Researcher: The target is a thioredoxin-like fold domain-containing protein from Planctomycetota, and the starting design is a 92-residue minibinder.

Target sequence: MEVQIFGRQNCGKCSSIKHKVEHLIQKLGLGTAATMAFFDMDTADGMAEGAFYDVHEIPTTIIKENGRDLVRWDGEVPDVLELSRYFAAERQAGPARVENAC

Starting design: SEEEEEEEEEEEIKKILKEAAKALMKILLKALKEGKIDDEEEYVEEAKEYSEEVAEIVKKIFKELKKSKKELTKERIKEMVKEAVKELMKKR

Folding the sequences together gives this model.
């Protein structure tokens, strides 16, 4: 699972979404199953990537699974509960469940 | 003040670069979708509506594509747009 964040360095909303995503990855133990990429729209790399994904507002967050876009938020920061739905699904796919009594 | 003037100039340059990146990406993705690499004149004219500088970049890109014989792909387009924006940053 990859989380792409398009933003700027001195952007409060951009910091908010970065913190929320980092927190969820850490809290749910997804350090090997989920990655976060930040694209600075003030750099050539960020401008090109943002143009490719048709980014018009910041922050823009795209969650991808197996190269496919699952969800996208343009110009807004989703709340932690909404974000956690996508990370909770990834956790269920990764962690082994406790078996029934032996 | 001199600091305020520099900051305002930098933001204007960034805005111009963002619009140039959008124009280049739009034109090159359109060329990929249509497969009309040999008919570059249409894309160059579209770029001129944005600026002569973007049009020159489009001309250079198509010249390079014809010379390299490499297939146009989404990843290659991203790379070419990144390099074009870097060159524009140097010219400011």
């Amino acid at each position: 699972m990859e989380v792409q964040i398009f933003g700027r360095q001195n952007c409060g909303k951009c910091s908010s979404i970065k913190h929320k995503v980092e927190h969820l990855i850490q809290k749910l133990g997804l350090g090997t199953a989920a990655t976060m990429a930040f694209f600075d729209m003030d750099t050539a790399d960020g401008m090109a990537e943002g143009a490719f994904y048709d980014v018009h507002e910041i922050p823009t967050t795209i969650i991808k699974e197996n190269g496919r876009d699952l969800v996208r938020w343009d110009g807004e920061v989703p709340d932690v509960l909404e974000l956690s739905r996508y990370f909770a699904a990834e956790r269920q796919a990764g962690p082994a469940r406790v078996e029934n009594a032996c | 003040s001199e600091e305020e003037e520099e900051e305002e100039e930098e933001e204007e340059i960034k805005k111009i670069l963002k619009e140039a990146a959008k124009a280049l990406m739009k034109i090159l993705l359109k060329a990929l979708k249509e497969g009309k690499i040999d008919d570059e004149e249409e894309y160059v004219e579209e770029a001129k509506e944005y600026s002569e500088e973007v049009a020159e970049i489009v001309k250079k890109i198509f010249k390079e594509l014809k010379k390299s014989k490499k297939e146009l792909t989404k990843e290659r387009i991203k790379e070419m747009v990144k390099e074009a924006v870097k060159e524009l940053m140097k010219k400011r």

How does the binder sit?

Modeller: All the structures and binding effects here are computed, with none measured in a laboratory. The binder lays helices 1 and 4 against a target helix and its neighboring loops. On helix 1, Leu17, Lys18 and Ala21 gather around target Met47, while Met25 and Leu29 meet target Phe52. Binder Glu11 forms a salt bridge with target Arg8, and binder Lys14 and Lys18 pair with target Asp42.

On helix 4, Lys74 and Lys78 also rest against target Phe52. Binder Val81, Lys82, Val85, Lys86 and Met89 cover the target stretch from Thr43 to Ala48. This design is our first reference, the best so far against which a trial is judged.

Researcher: What does K22L do on helix 1?

Modeller: It ranks about level, so the reference stays. Binder Lys22 only grazes target Ala51, Val55 and His56. Leucine settles against Ala51 and His56, but that closer fit brings no clear predicted gain.

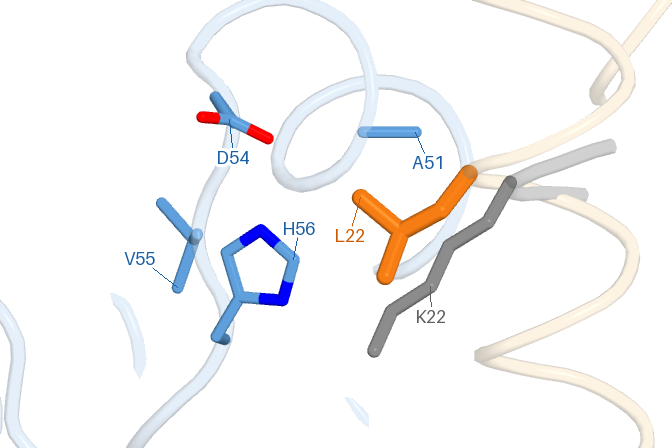
K22L is shown with the old side chain in gray, the new one in orange, and target Ala51, Asp54, Val55 and His56 in blue. Only one of the repeated predictions is pictured each time, with dashes for its possible hydrogen bonds; the text follows the consensus of the predictions, so the two can differ.

Researcher: And A21K with L29M, on the same helix?

Modeller: That pair comes out far behind in the prediction. Binder Ala21 sits against target Met47, and binder Leu29 against target Phe52, but the variant has no reliable placement. A long, charged lysine may not fit where a methyl group did, though the swaps are not separated.

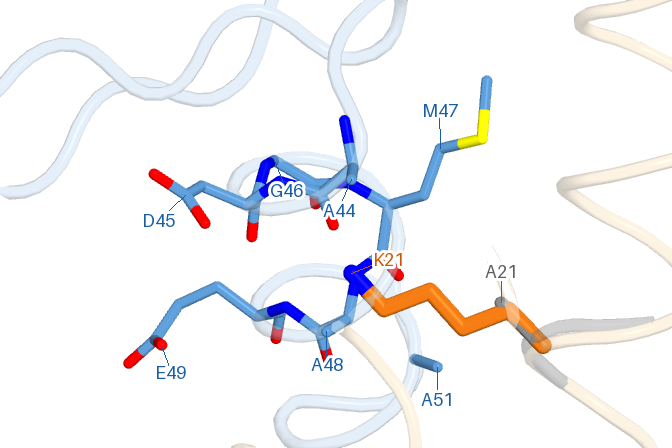
A21K is overlaid on the reference pose near target Ala44, Met47, Ala48 and Ala51.

Researcher: How about K14R with V81M, one on each contacting helix?

Modeller: The predicted effect is negative. Binder Arg14 keeps the salt bridge to target Asp42 but now lies against the similarly charged target Arg8. Binder Met81 touches target Ala48, as valine did. Repulsion or extra bulk could be the cost, even though binder Lys18 gains a hydrogen bond to the backbone of target His56 and binder Val85 reaches target Met47.

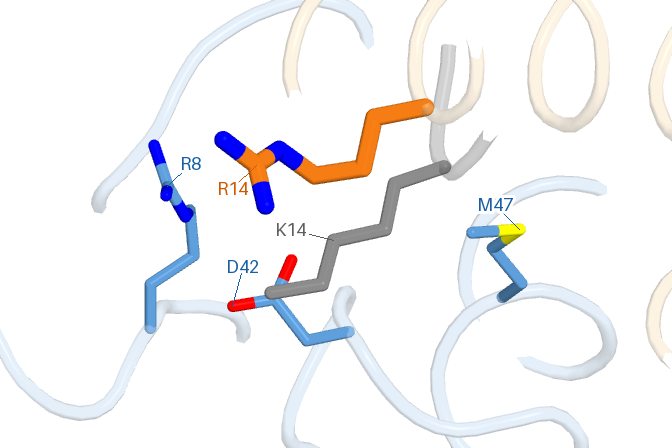
K14R appears with target Arg8, Asp42 and Met47.

Researcher: What happens with A21H and K74A?

Modeller: They are strongly disfavored by the calculation. The original residues touch target Met47 and Phe52 respectively, and no trustworthy arrangement emerges once they change. A histidine ring could crowd Met47, while alanine at binder position 74 may be too short to reach Phe52.

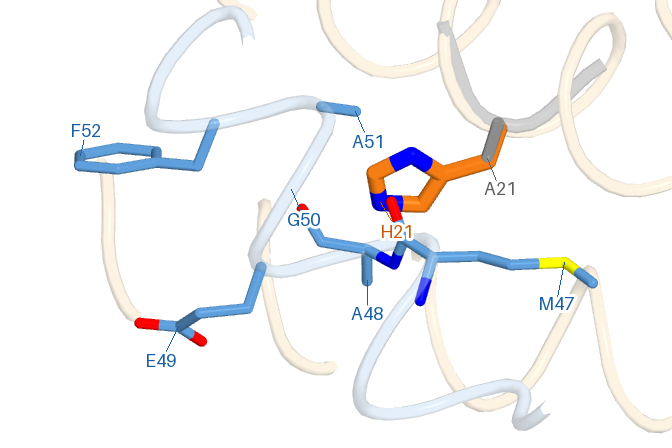
A21H is laid onto the reference pose beside target Met47, Ala48, Ala51 and Phe52.

Researcher: What about K14L with E52P?

Modeller: The ranking is essentially unchanged, and neither is kept. Binder Leu14 still touches target Asp42, losing both the salt bridge and the like-charge encounter with target Arg8, which may offset each other. Binder position 52, on helix 3, has no lasting target contact either way. Proline often disrupts helices, but no net penalty shows here.

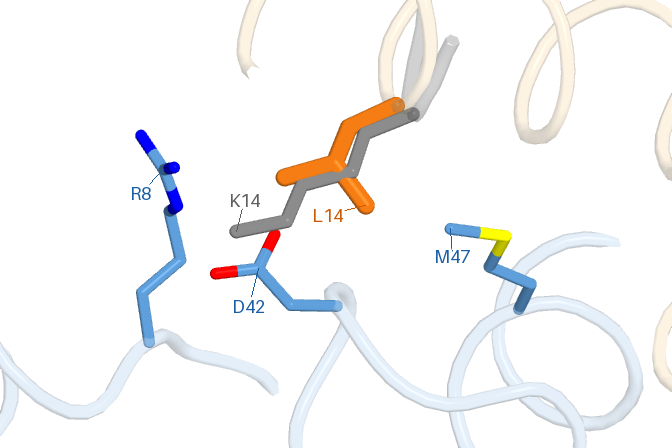
K14L is drawn among target Arg8, Asp42 and Met47.

Researcher: How do the neighboring swaps A21D and K22R fare?

Modeller: They rank far lower. In the reference, binder Ala21 meets target Met47 and binder Lys22 just brushes the target, but the variant's contacts are too uncertain to describe. Burying aspartate against a nonpolar methionine would plausibly be costly, although the arginine may contribute.

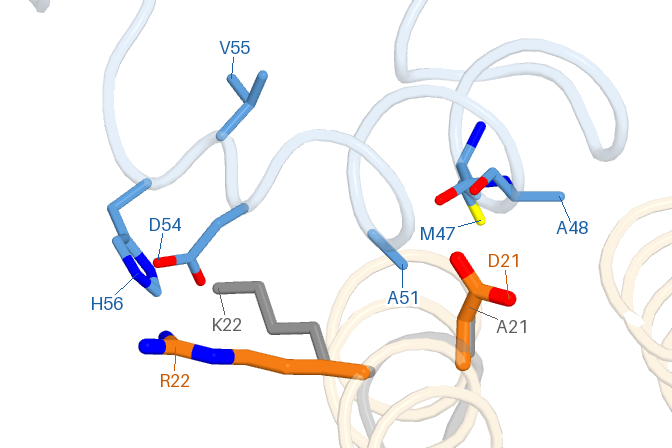
A21D and K22R are superimposed on the reference pose near target Met47, Ala51, Asp54 and His56.

Researcher: On helix 4, what comes of K78G with V85W?

Modeller: The predicted effect is strongly negative, with no dependable bound structure. Binder Lys78 lies along target Glu49 and Phe52 and pairs with the glutamate's charge, while binder Val85 meets target Ala44. Glycine removes a side chain and tends to loosen helices, and tryptophan may be too large for valine's space. Either could explain the loss.

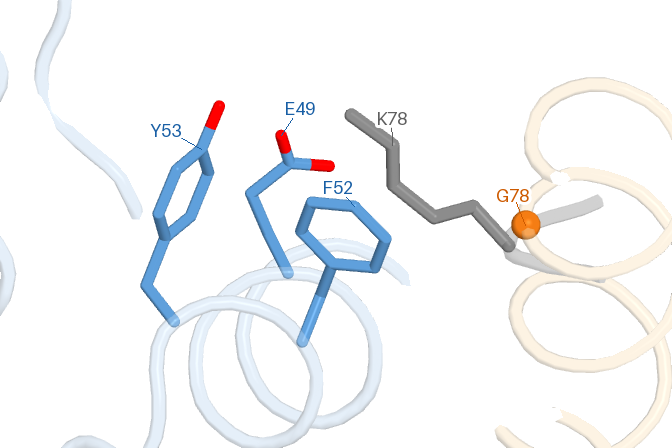
K78G is placed on the reference pose with target Glu49, Phe52 and Tyr53.

Researcher: And K14L paired with D39E?

Modeller: This trial comes out about even, leaving the reference in place. Binder Leu14 again touches target Asp42 without lysine's attraction or repulsion. Binder position 39 is in a loop and makes no consistent target contact with either side chain. Binder Met25 picks up target Ala48, without an evident benefit.

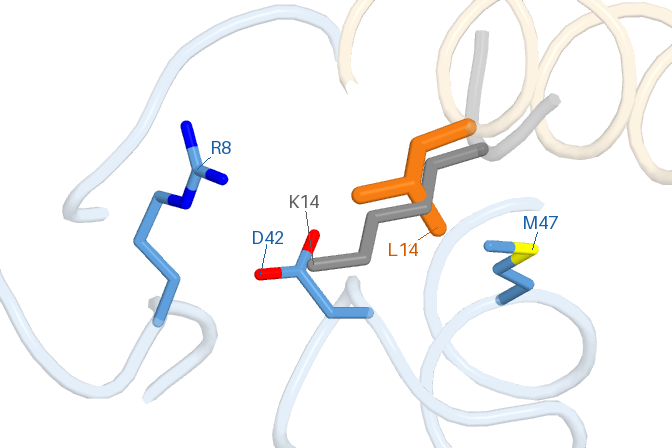
Target Arg8, Asp42 and Met47 are shown around K14L.

Researcher: What do E11R and L17K do on helix 1?

Modeller: The calculation disfavors them. Binder Glu11's salt bridge to target Arg8 disappears, and arginine finds no stable partner. Binder Lys17 only skims target Met47, where leucine fitted closely, and binder Met89 loses its hold on Met47 too. Both the lost charge pair and the thinner nonpolar cover are plausible causes.

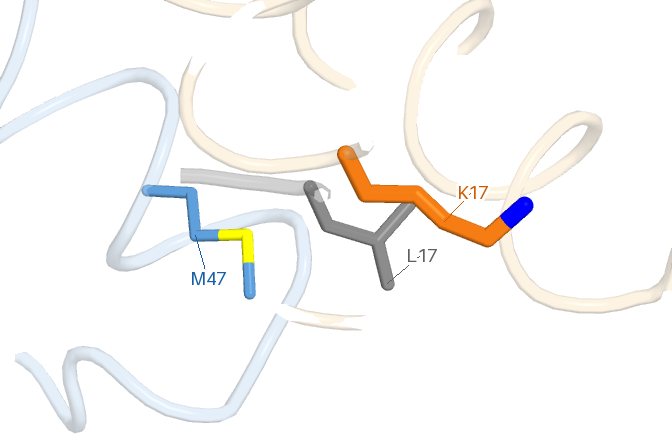
L17K is shown beside target Met47.

Researcher: What about K74D alone?

Modeller: It comes out behind. Both lysine and aspartate at this helix 4 position touch target Phe52, so the contacts alone do not explain it. My inference is that lysine's long hydrocarbon stem and positive charge suit an aromatic ring better than a short acid does.

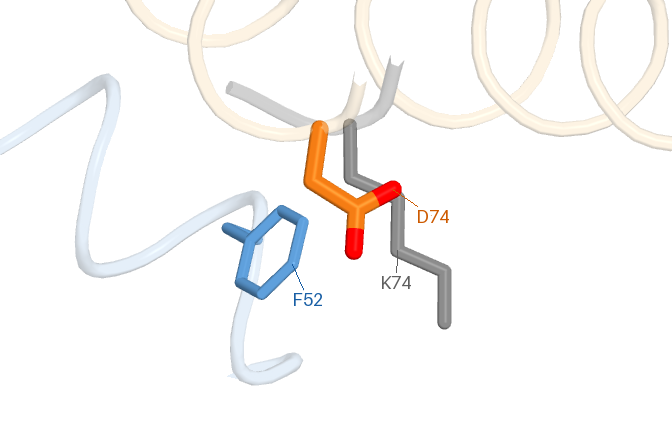
K74D is shown beside target Phe52.

Researcher: How does E12R with K18R compare?

Modeller: It ranks higher, and both swaps enter the new reference. On helix 1, Arg18 keeps lysine's salt bridge to target Asp42 and its contact with target Met47, and remains near target Arg8. Where lysine leaned on target Met41, arginine hydrogen-bonds to that residue's backbone. Binder position 12 has no steady partner before or after, so Arg18, with its several hydrogen-bond donors, is the likelier contributor, though it is not isolated.

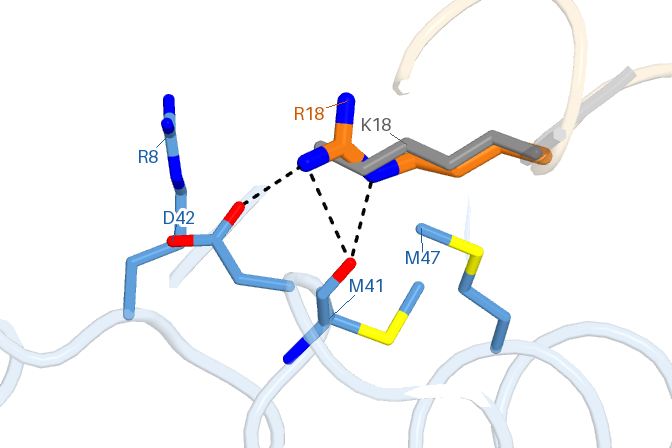
K18R appears with target Arg8, Met41, Asp42 and Met47.

Researcher: From there, what do A21E and V81M give?

Modeller: They fall far behind in the prediction. Binder Ala21 and Val81 rest on target Met47 and Ala48 respectively, and the variant cannot be placed with confidence. Lysine, histidine, aspartate and glutamate at position 21 all accompany large losses. That suggests a need for something small and nonpolar, although each comes with a second swap.

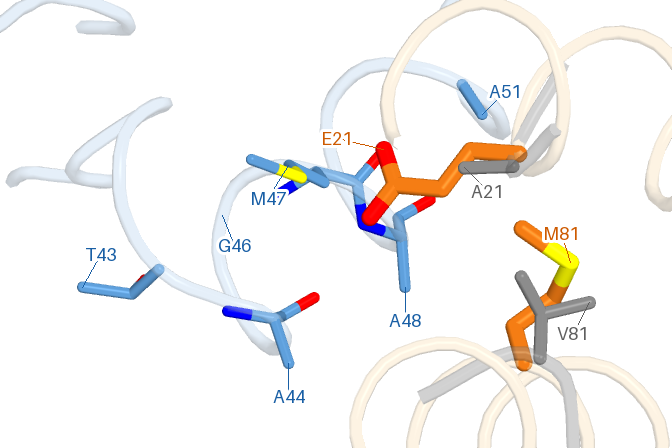
A21E and V81M are overlaid on the reference pose near target Ala44, Met47, Ala48 and Ala51.

Researcher: And K14E with M25F?

Modeller: This pair is heavily disfavored, and its binding geometry is unresolved. Binder Lys14 pairs with target Asp42 and, in this reference, touches target Met47, while binder Met25 lies against target Ala51 and Phe52. Glutamate could repel Asp42, and a rigid phenylalanine may not fit where flexible methionine does.

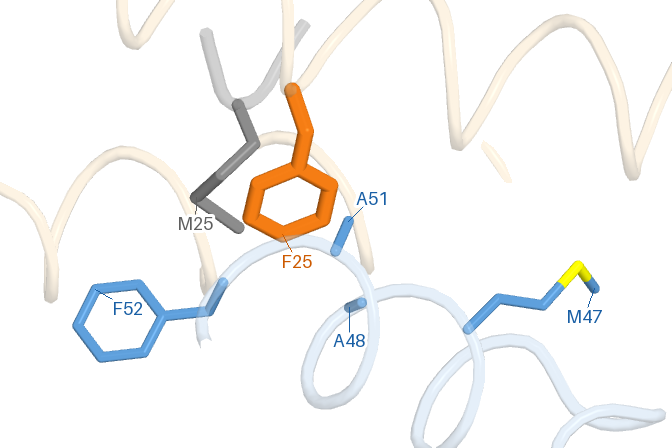
M25F is drawn with target Met47, Ala48, Ala51 and Phe52.

Researcher: What does K22L do on the current reference?

Modeller: It comes out ahead and is carried forward. Here binder Lys22 touches target Ala51 and His56 and hydrogen-bonds to the histidine. Leucine gives up that bond but fits against target Ala51, Asp54 and His56, and binder Arg18 gains contact with target Ile58. Since the same swap is neutral in the starting design, its value seems to depend on the background, perhaps on Arg18 one helical turn away.

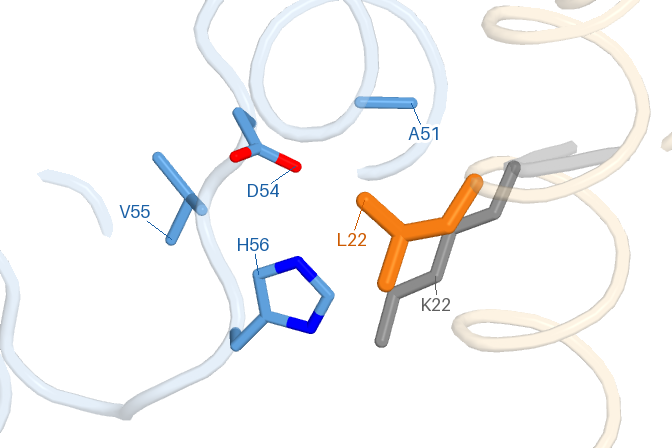
K22L appears with target Ala51, Asp54, Val55 and His56.

Researcher: What about K86E and K91M, toward the end of helix 4?

Modeller: The predicted effect is about neutral, so neither is adopted. Binder Glu86 touches target Ala44 just as lysine does, suggesting that this contact cares little about charge. Neither lysine nor methionine at binder position 91 engages the target steadily.

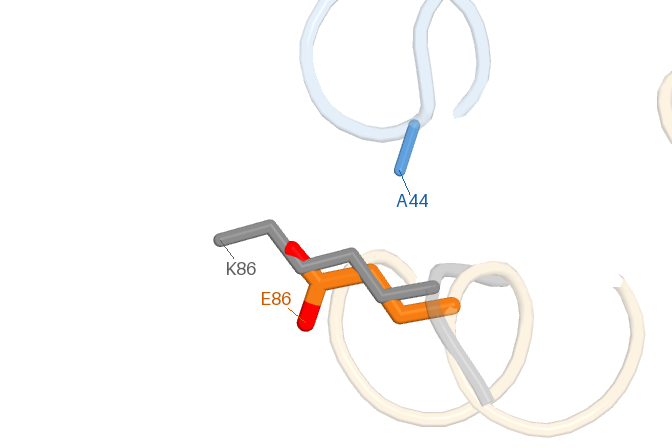
K86E is shown beside target Ala44.

Researcher: How does K14E with L22K fare?

Modeller: It ranks much lower. Binder Glu14 forms a salt bridge with target Arg8 but sits near the negative target Asp42. Binder Lys22 regains its hydrogen bond to target His56 while losing leucine's contacts with target Ala51 and Asp54, and binder Arg18 lets go of target Ile58. Undoing K22L probably explains part of the drop, and its size suggests that the acid at position 14 costs something too.

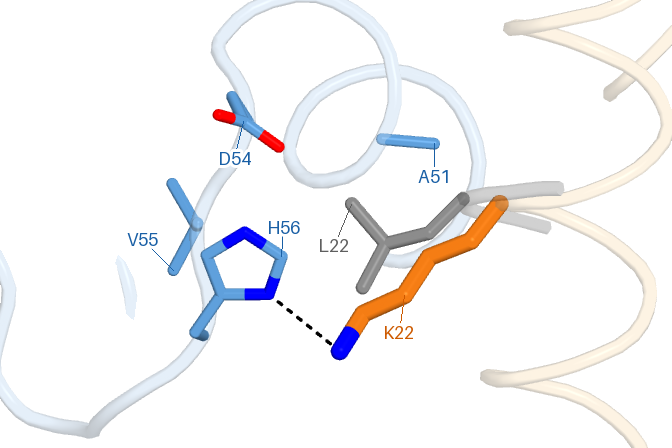
L22K is drawn with target Ala51, Asp54, Val55 and His56.

Researcher: And E10K with K14L?

Modeller: The calculation favors the pair, and both join the reference. Binder Leu14 stays against target Asp42, shedding the salt bridge along with the positive charge near target Arg8. Binder position 10, also on helix 1, has no persistent target contact before or after. K14L is neutral in its earlier pairings, so the contacts do not explain this gain. Lys10, the changed background or both could matter.

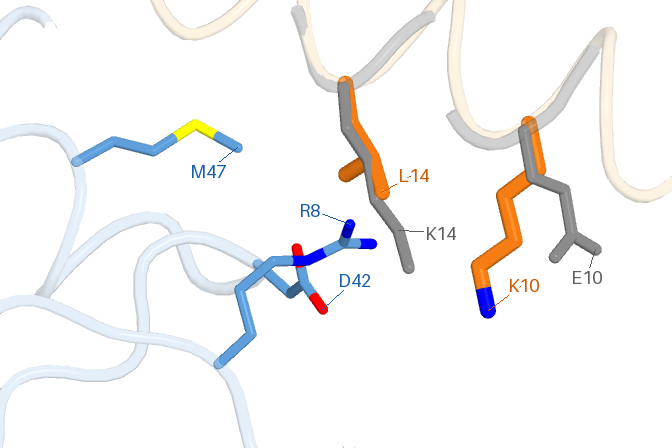
K14L and E10K are shown with target Arg8, Asp42 and Met47.

Researcher: Which design is best overall?

Modeller: The one carrying E10K, E12R, K14L, K18R and K22L. It ranks far above the start, and its interface is predicted with confidence.

Final design: SEEEEEEEEKERILKILREAALALMKILLKALKEGKIDDEEEYVEEAKEYSEEVAEIVKKIFKELKKSKKELTKERIKEMVKEAVKELMKKR

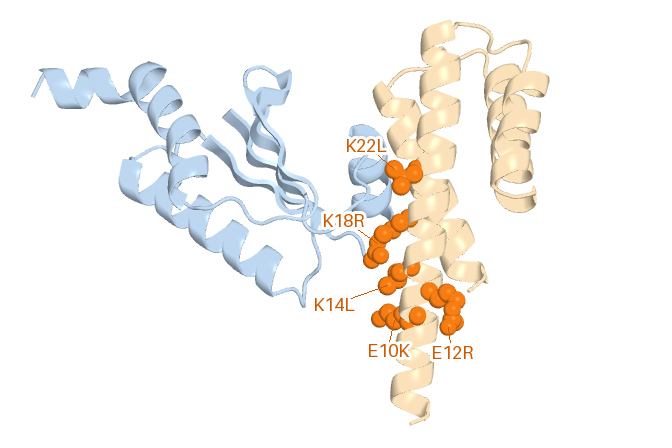
The whole final complex shows the target in pale blue and the binder in pale orange, with side chains that differ from the start as orange spheres.

Researcher: What does this target want from a binder?

Modeller: The predictions favor close nonpolar cover of target Met47, Ala51 and Phe52, supplied on helix 1 by Leu17, a small Ala21, Met25 and Leu29. On helix 4, they favor keeping compact Val81 and Val85 against target Ala48 and Ala44, with long Lys74 and Lys78 beside target Phe52 and the latter paired with target Glu49.

At the target's loops, the preferred design sets binder Glu11 against target Arg8, and binder Arg18 against target Asp42 and the Met41 backbone. With binder Arg12 and Arg18 present, leucine is favored over lysine at position 22. Leucine also serves at binder position 14, while position 86 appears to accept either charge.

The predictions argue against large or charged residues at binder position 21, acids at 14 or 74, positive charges at 11 and 17, glycine at 78, and bulkier side chains at 25, 81 or 85. Of those warnings, only the one for position 74 rests on a lone swap, and the others are inferred from pairs.